User: How does this antibody Fv sit on its target, a UspA domain-containing protein from Rhodococcus?

Target: MSVAVIYEHTDEGEVALQAAAGTVDPSENLQILTTWSGSSAAGAHQAEHDAVHASVSAALPNNTSWHLDLVDPTEDPTGALITRIAELAPRLLVLGTRHRSALGKMILGRPQQRLLLEVDQPVLVVKPGRN

Starting design: VH: QVQLQESGAELVRPGASVKLSCKASGYTFTYYFMNWVKQRPGQGLEWIGNILPHLGKINYNQKFKDKATLTVDKSSNTAYIQLSSPTSEDSAVYYCTRRDTYLDYWGQGTTLTVSA VL: DIQLTQSPALMSASPGEKVTMTCSASSSVGRIYWYQQKPRSSPKPWIYLTSKLASGVPARFSGSGSGTSYSLTISSMEAEDAATYYCQQTYSAIFTFGGGTKLELK

Folding the sequences together gives this model.
Amino acid sequence: MSVAVIYEHTDEGEVALQAAAGTVDPSENLQILTTWSGSSAAGAHQAEHDAVHASVSAALPNNTSWHLDLVDPTEDPTGALITRIAELAPRLLVLGTRHRSALGKMILGRPQQRLLLEVDQPVLVVKPGRN
Amino acid sequence: QVQLQESGAELVRPGASVKLSCKASGYTFTYYFMNWVKQRPGQGLEWIGNILPHLGKINYNQKFKDKATLTVDKSSNTAYIQLSSPTSEDSAVYYCTRRDTYLDYWGQGTTLTVSA
Amino acid sequence: DIQLTQSPALMSASPGEKVTMTCSASSSVGRIYWYQQKPRSSPKPWIYLTSKLASGVPARFSGSGSGTSYSLTISSMEAEDAATYYCQQTYSAIFTFGGGTKLELK
């Protein structure tokens, strides 16, 4: 069994990553999902994978079990993530909010809304603190 | 092609500090934890600790915290382990190994002999 | 530290025999990793997350277990399987290995 989390290079993404790590059981693996740029430059996929790997390695405790999945974005990056989540069949998907409005209300971006509606798994939406 | 090339065998006297090296190639050195593992002759494996070169994040096995110092040289893609005040108990093969989900690539090992 | 005890320390098997070795943890660890080491060689990743085979590992190998009790099984021994197998836990911030099971060809 696994828990999946959508990784983003934002404060919201970091909060979601930490929350996902806190929900994973000791026998489970944390599946960390994002898309890569799709650049045709030589070695671009590996370079982007390595950069995200460094960010996750820095953020998580040494004893967290995780695997980074840099999903091919295709013409539909959110659809590619949905397909990969279906293949992984995690027990829980964790995602963050995009940001808070001027009134302090949580806002889900279009990709997050689509993930919430289209994945079959339970979804945990993680709210950032007032930063 | 990921490769970890360790320094050659060392023979040292007790108390003479020693520094072993592990040169990485074929991946982005600074973005993965480099681990060090000790294996005494005819015995099992002991995890010493690891270092993430990007931010210098280090984890030590408490047993080795006063014995081993892990460092890196990012410009040469080289990880180091320095052993202070070596004794015969430090005679072993020392492996460097990269961690992804598990310890996926291993160096060939450096044999350290601490002579009486 | 979490102690891992492997049993047996030494075993032999003929080609075609089923082989099972165990790894017991001093407290619950949730998951175990296995490494294969041949003489004069570095360890190789073999099984990860208790039951998943590392790249290039033959399908005759399997891993199982939970809590404090884990095993590695070879469904049909082959000559190249003679090696020492080490289990490892990463549940604790201090990683530990078992003492090893040396598997010899009979």

Expert: Structures and outcomes here all come from prediction, not measurement. Numbering is sequential along each chain; antibody residues are marked VH or VL, and the rest are the target's.

VH Tyr31, Tyr32, Phe33 and Leu52 lie along the target helix from Asp50 to Ala58. In the following loop, Asn62 hydrogen-bonds to VH Asn50 and Arg99 and rests against VL Phe95. VL also reaches Pro26 and Asn29. Each round is compared with the baseline, the best design so far.

User: VH Phe33 rests on Ser57, VH Asn59 on Asn62, and VL Leu49 on Asn29. Do VH Phe33Trp, VH Asn59Met and VL Leu49Arg together disrupt association?

Expert: Yes, severely in the prediction, and no reliable pose emerges. All three side chains grow, so crowding is plausible, but none can be singled out.

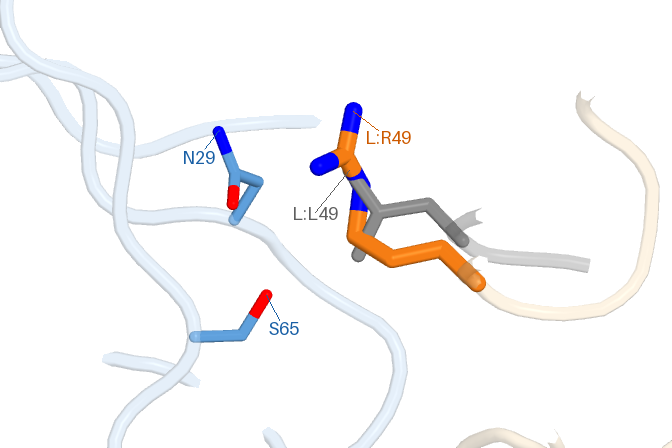
VL Leu49Arg near Asn29 and Ser65, with the old side chain gray, the new one orange and target residues blue. These views use one predicted model apiece and draw its polar contacts as dashes; the text counts only contacts that most of the models share.

User: VH Tyr31 lies against Asp50, Ala51 and Ala54, its backbone bonding to His53. Does Tyr31Phe improve affinity?

Expert: No, predicted affinity is about equal, so the baseline stays. Phenylalanine keeps those contacts, suggesting the hydroxyl is dispensable.

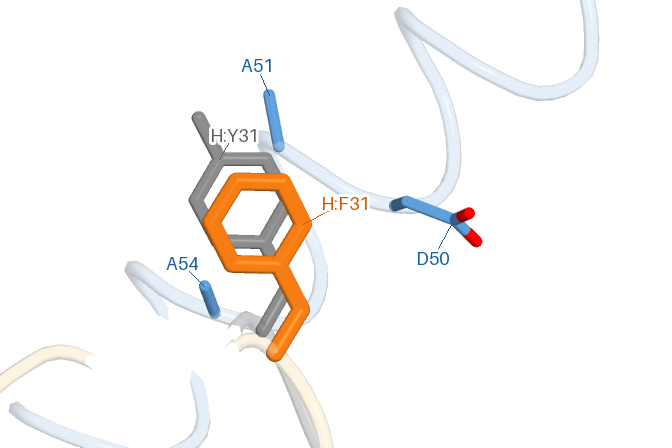
VH Tyr31Phe beside Asp50, Ala51 and Ala54.

User: VL Ser92 grazes Asn63. Where does Ser92Leu stand?

Expert: Far behind in predicted binding, with no dependable pose. A larger, hydrophobic side chain may fit poorly beside this polar loop.

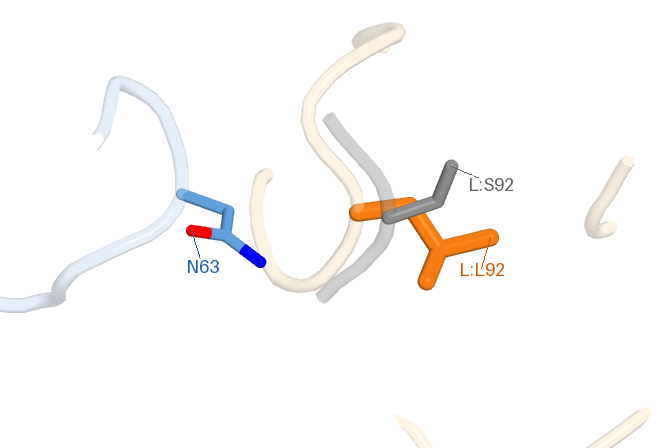
VL Ser92Leu near Asn63.

User: At that same light contact, does VL Ser92Thr disrupt association?

Expert: No, predicted association is essentially unaffected, and serine stays. Threonine also just brushes Asn63, consistent with a preference for small, polar residues.

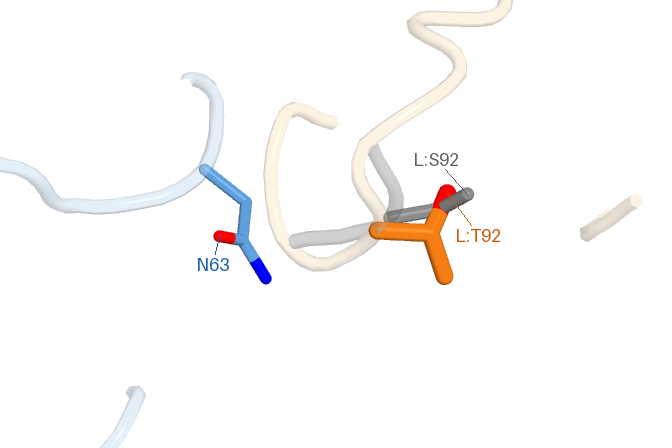
VL Ser92Thr near Asn63.

User: VH Leu55 skims Ala58, VH Thr101 skims Trp66 and His67, and VL Phe95 rests on Asn62. Do VH Leu55Val, VH Thr101Asn and VL Phe95Trp improve affinity?

Expert: Yes, predicted affinity is better, and all three enter the baseline. The VH replacements still touch only lightly. VL Trp95 keeps the packing and adds a hydrogen bond to the Asn62 backbone, while VH Arg99 gains one to the Thr64 backbone. Tryptophan's ring NH, which phenylalanine lacks, may help, but its contribution is not isolated.

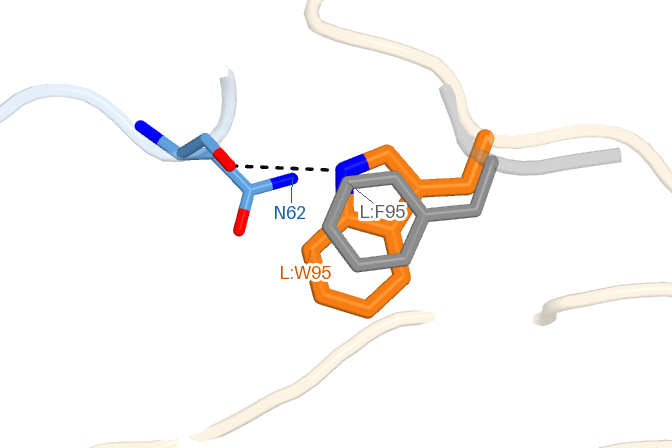
VL Phe95Trp beside Asn62.

User: With VL Trp95 both packing and bonding at Asn62, where does Trp95Ile stand?

Expert: Far behind in modelled binding, without a credible pose. Phenylalanine and tryptophan both support the complex, so a flat aromatic face probably matters here.

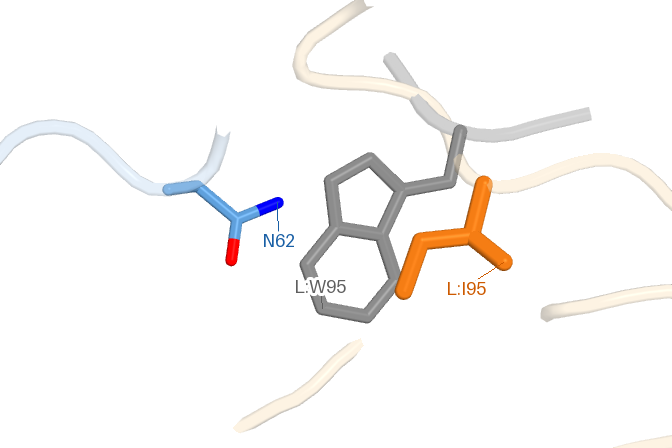
VL Trp95Ile beside Asn62.

User: VH Tyr32 hydrogen-bonds to Asp50 and presses against it and His53. Does Tyr32Glu disrupt association?

Expert: Yes, predicted association suffers greatly, and the pose becomes uncertain. Losing the ring and its hydroxyl is a likely cause, perhaps compounded by charge repulsion from Asp50.

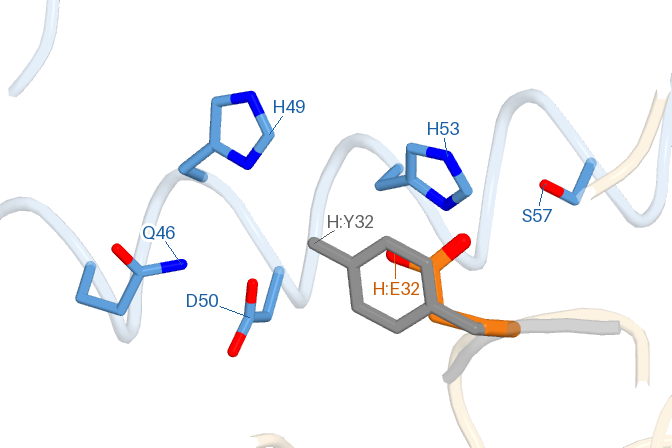
VH Tyr32Glu laid onto the earlier pose, near His49, Asp50 and His53.

User: VH Tyr32 holds Asp50 and His53; VH Lys57 bonds to the backbone of Ser57, Ala58 and Leu60; VH Asn101 brushes Trp66 and His67. Do VH Tyr32Leu, Lys57Trp and Asn101Met improve affinity?

Expert: No, predicted affinity is far poorer, with no trustworthy pose. The tyrosine goes again, as does an amine suited to the carbonyls at the helix end. Any of the three could be responsible.

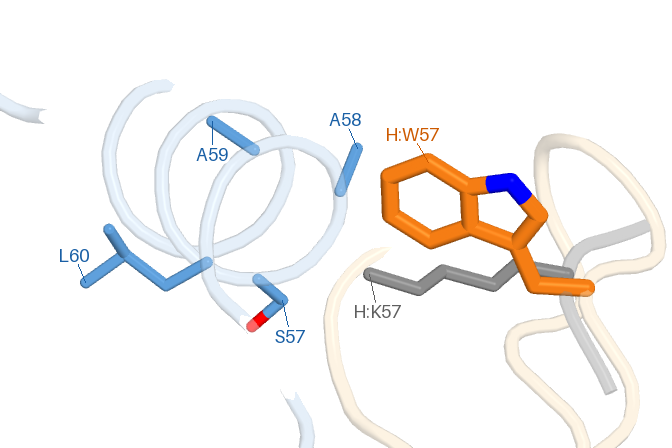
VH Lys57Trp laid onto the earlier pose, near Ser57, Ala58, Ala59 and Leu60.

User: VH Thr30 makes no consistent target contact. Where does Thr30Ala stand?

Expert: Ahead in predicted binding, so it joins the baseline. Alanine makes no consistent contact either, leaving the gain unexplained.

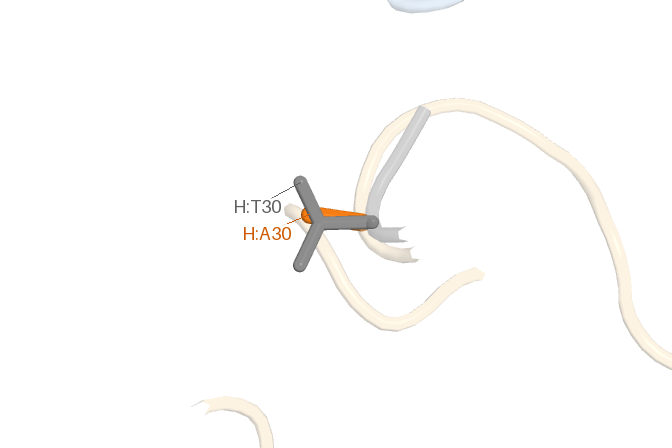
VH Thr30Ala, with no target residue close enough to draw.

User: VL Tyr91 leans on Pro26, and its backbone bonds to Asn63. Does Tyr91Asp disrupt association?

Expert: Yes, heavily in the prediction. Aspartate only grazes Pro26, Ser27 and Asn63. VH Arg99 and VL Arg31 lose bonds to the backbone of Asn62 and Asn63, respectively. New bonds from VH Asp100 and Asn101 apparently cannot compensate. A short, charged group probably cannot replace the ring's broad packing surface.

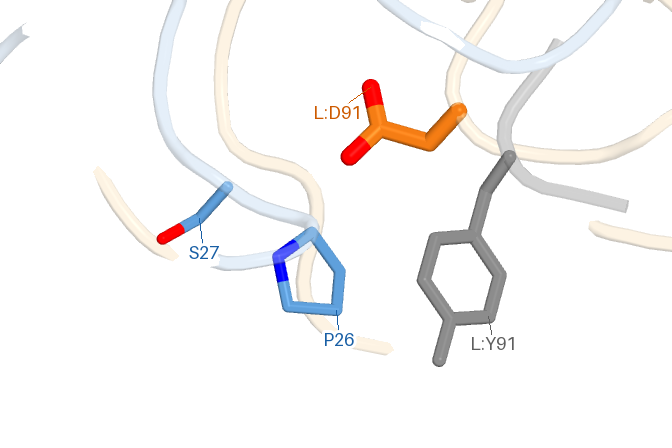
VL Tyr91Asp near Pro26 and Ser27.

User: VH Leu52 nestles against Ser57 and Ala58. Does Leu52Ile improve affinity?

Expert: No, predicted affinity is much poorer. Isoleucine merely skims Ala54 and Ser57, and VH Lys57 loses its bond to the Ser57 backbone. The two side chains are equal in size, so branching nearer the backbone probably spoils the fit against the helix.

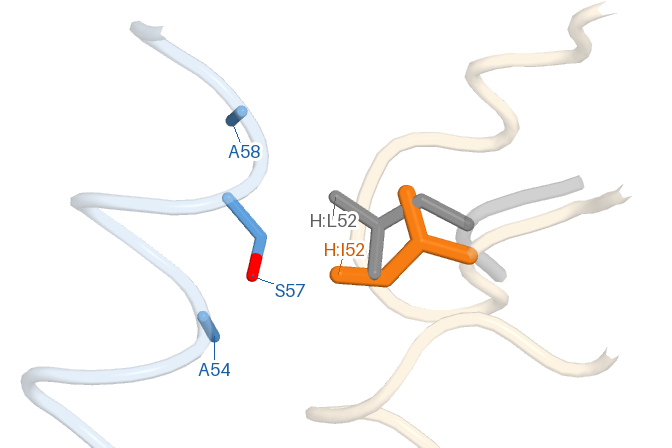
VH Leu52Ile near Ala54, Ser57 and Ala58.

User: VL Arg31 bonds to the backbone of Pro26 and Asn63 and lies against Ser65. Where does Arg31Ser stand?

Expert: Ahead in predicted binding, and it is carried forward. Serine only brushes Asn29, but contacts shift elsewhere. VH His54 now packs against Ala54 and VH Val55 against Ala58, and the VH Arg99 backbone bonds to His53. VH Arg99 gives up its bond to the Asn62 backbone, VH Lys57 its packing on Ala58, and VL Tyr91 its packing on Pro26. Removing the long arginine may let the Fv settle better overall.

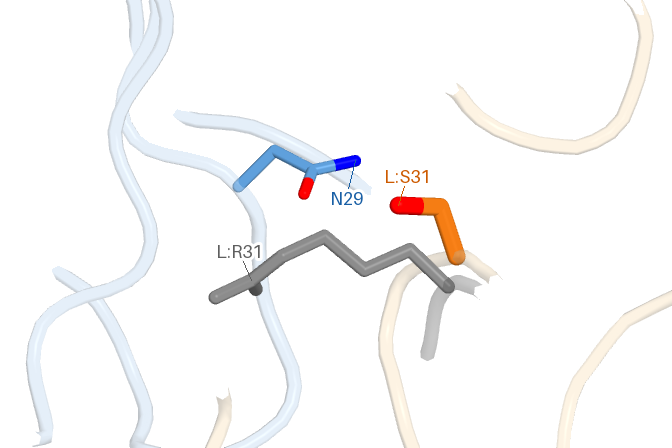
VL Arg31Ser near Asn29, with the old binder laid onto the new pose.

User: VL Ser28 lightly touches Ser27. Does Ser28Thr disrupt association?

Expert: No, modelled association is about unchanged, and serine stays. Threonine sits more snugly against Ser27, but that apparently adds little.

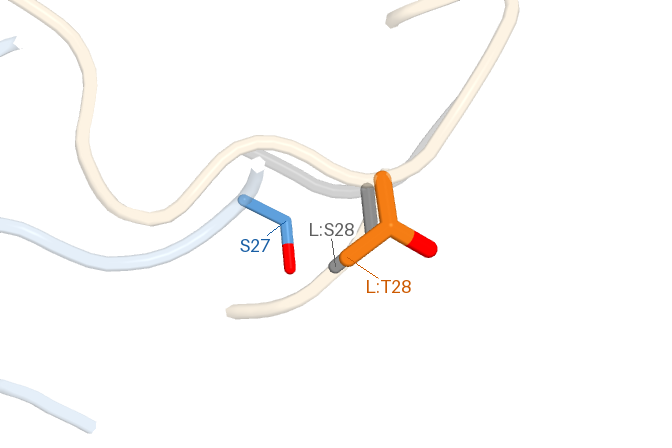
VL Ser28Thr beside Ser27.

User: VH Asn101 now packs against His67 and Leu68, bonding to His67 and the Leu68 backbone. Does Asn101Gln improve affinity?

Expert: No, predicted affinity is far poorer. Glutamine keeps His67 but loses Leu68, and the helix contacts gained with VL Arg31Ser disappear. VH Tyr32 gains a bond to His49 and VL Tyr91 returns to Pro26. The extra methylene probably puts the amide out of register with the strand.

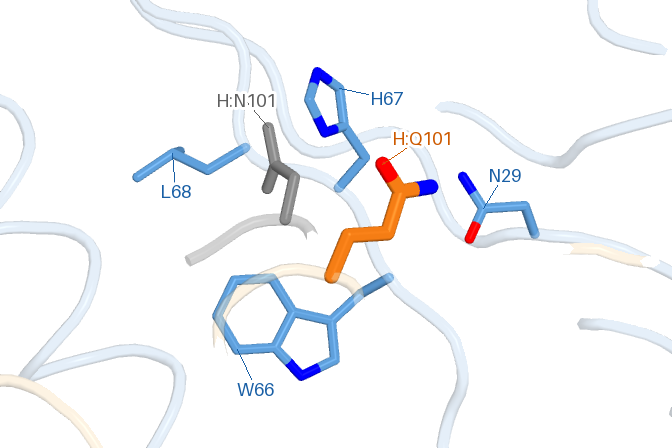
VH Asn101Gln near Asn29, Trp66, His67 and Leu68.

User: VL Tyr48 rests on His67, VL Thr90 bonds to Ser65, and the VL Ala93 backbone bonds to Asn62. Where does the variant with VL Tyr48Leu, Thr90Ser and Ala93Ser stand?

Expert: Behind in predicted binding. Both serines preserve the hydrogen bonds, while leucine loses steady contact with the target. The missing ring against His67 is a plausible cause, though the substitutions are not separated.

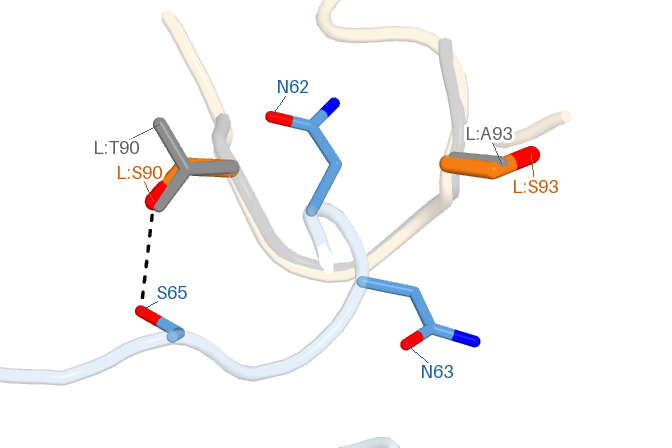
VL Thr90Ser and Ala93Ser near Asn62, Asn63 and Ser65.

User: VL Gly30 bonds to Ser27, backbone to backbone. Does Gly30Ala disrupt association?

Expert: No, predicted association is about the same, and glycine stays. The bond survives, and the added methyl meets Glu28 without evident benefit.

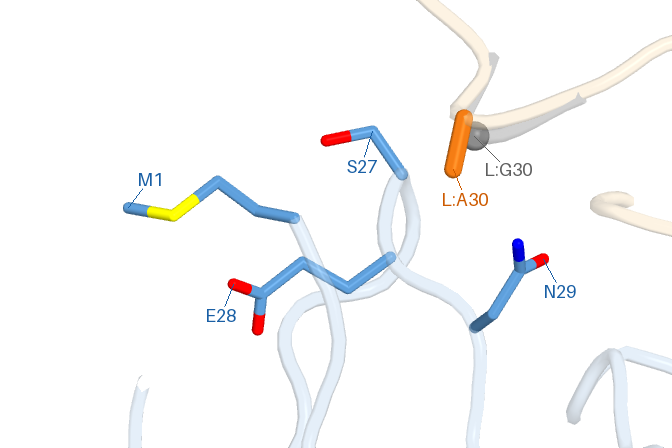
VL Gly30Ala near Ser27, Glu28 and Asn29.

User: VH Tyr32 holds Asp50 and His53, VH Asn59 rests on Asn62, and VL Thr90 bonds to Ser65. Do VH Tyr32Thr, VH Asn59Thr and VL Thr90Ser improve affinity?

Expert: No, predicted affinity is far poorer, and no convincing pose forms. Every variant lacking VH Tyr32 fares this way, which casts suspicion on its loss without clearing the other substitutions.

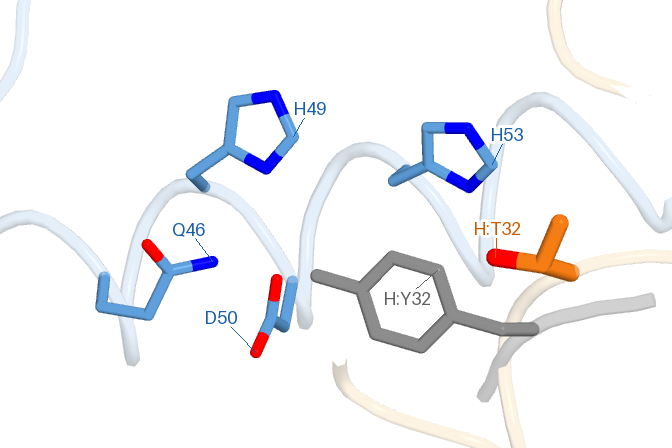
VH Tyr32Thr near His49, Asp50 and His53.

User: Which design is best overall?

Expert: The one carrying VH Thr30Ala, Leu55Val and Thr101Asn with VL Arg31Ser and Phe95Trp. It is predicted to bind far better than the start, with a confidently modelled interface.

Final design: VH: QVQLQESGAELVRPGASVKLSCKASGYTFAYYFMNWVKQRPGQGLEWIGNILPHVGKINYNQKFKDKATLTVDKSSNTAYIQLSSPTSEDSAVYYCTRRDNYLDYWGQGTTLTVSA VL: DIQLTQSPALMSASPGEKVTMTCSASSSVGSIYWYQQKPRSSPKPWIYLTSKLASGVPARFSGSGSGTSYSLTISSMEAEDAATYYCQQTYSAIWTFGGGTKLELK

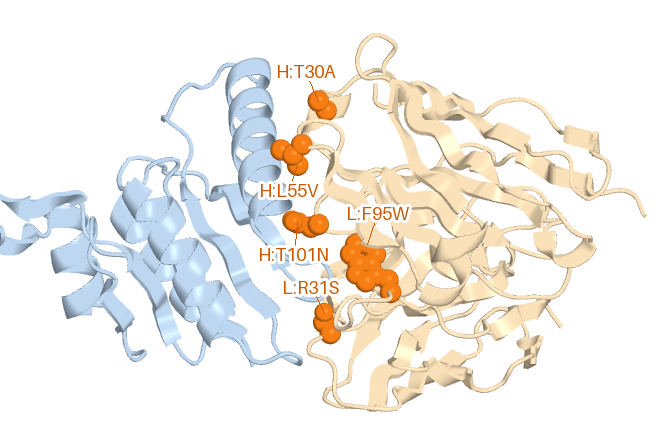
The whole final complex, target pale blue and binder pale orange, with side chains that differ from the start as orange spheres.

User: What does this target want from a binder?

Expert: Along the helix, the predictions favor tyrosine at VH 32 for Asp50 and His53, either tyrosine or phenylalanine at VH 31, and leucine at VH 52 for Ser57 and Ala58. VH Lys57 bonds to the helix end, though it is never changed alone.

At the Asn62 loop, they favor an aromatic at VL 95, tryptophan in the best design, and a small polar residue at VL 92. Along the strand, they favor asparagine at VH 101 for His67 and Leu68, and possibly tyrosine at VL 48. Near Asn29, they favor tyrosine at VL 91 and serine over arginine at VL 31. Alanine is preferred at VH 30, for no visible reason.

They argue against acidic replacements for VH Tyr32 or VL Tyr91, leucine at VL 92, and isoleucine at VL 95. Even the conservative VH Leu52Ile and Asn101Gln are predicted to cost heavily, so exact shape and reach appear to matter as much as chemical class.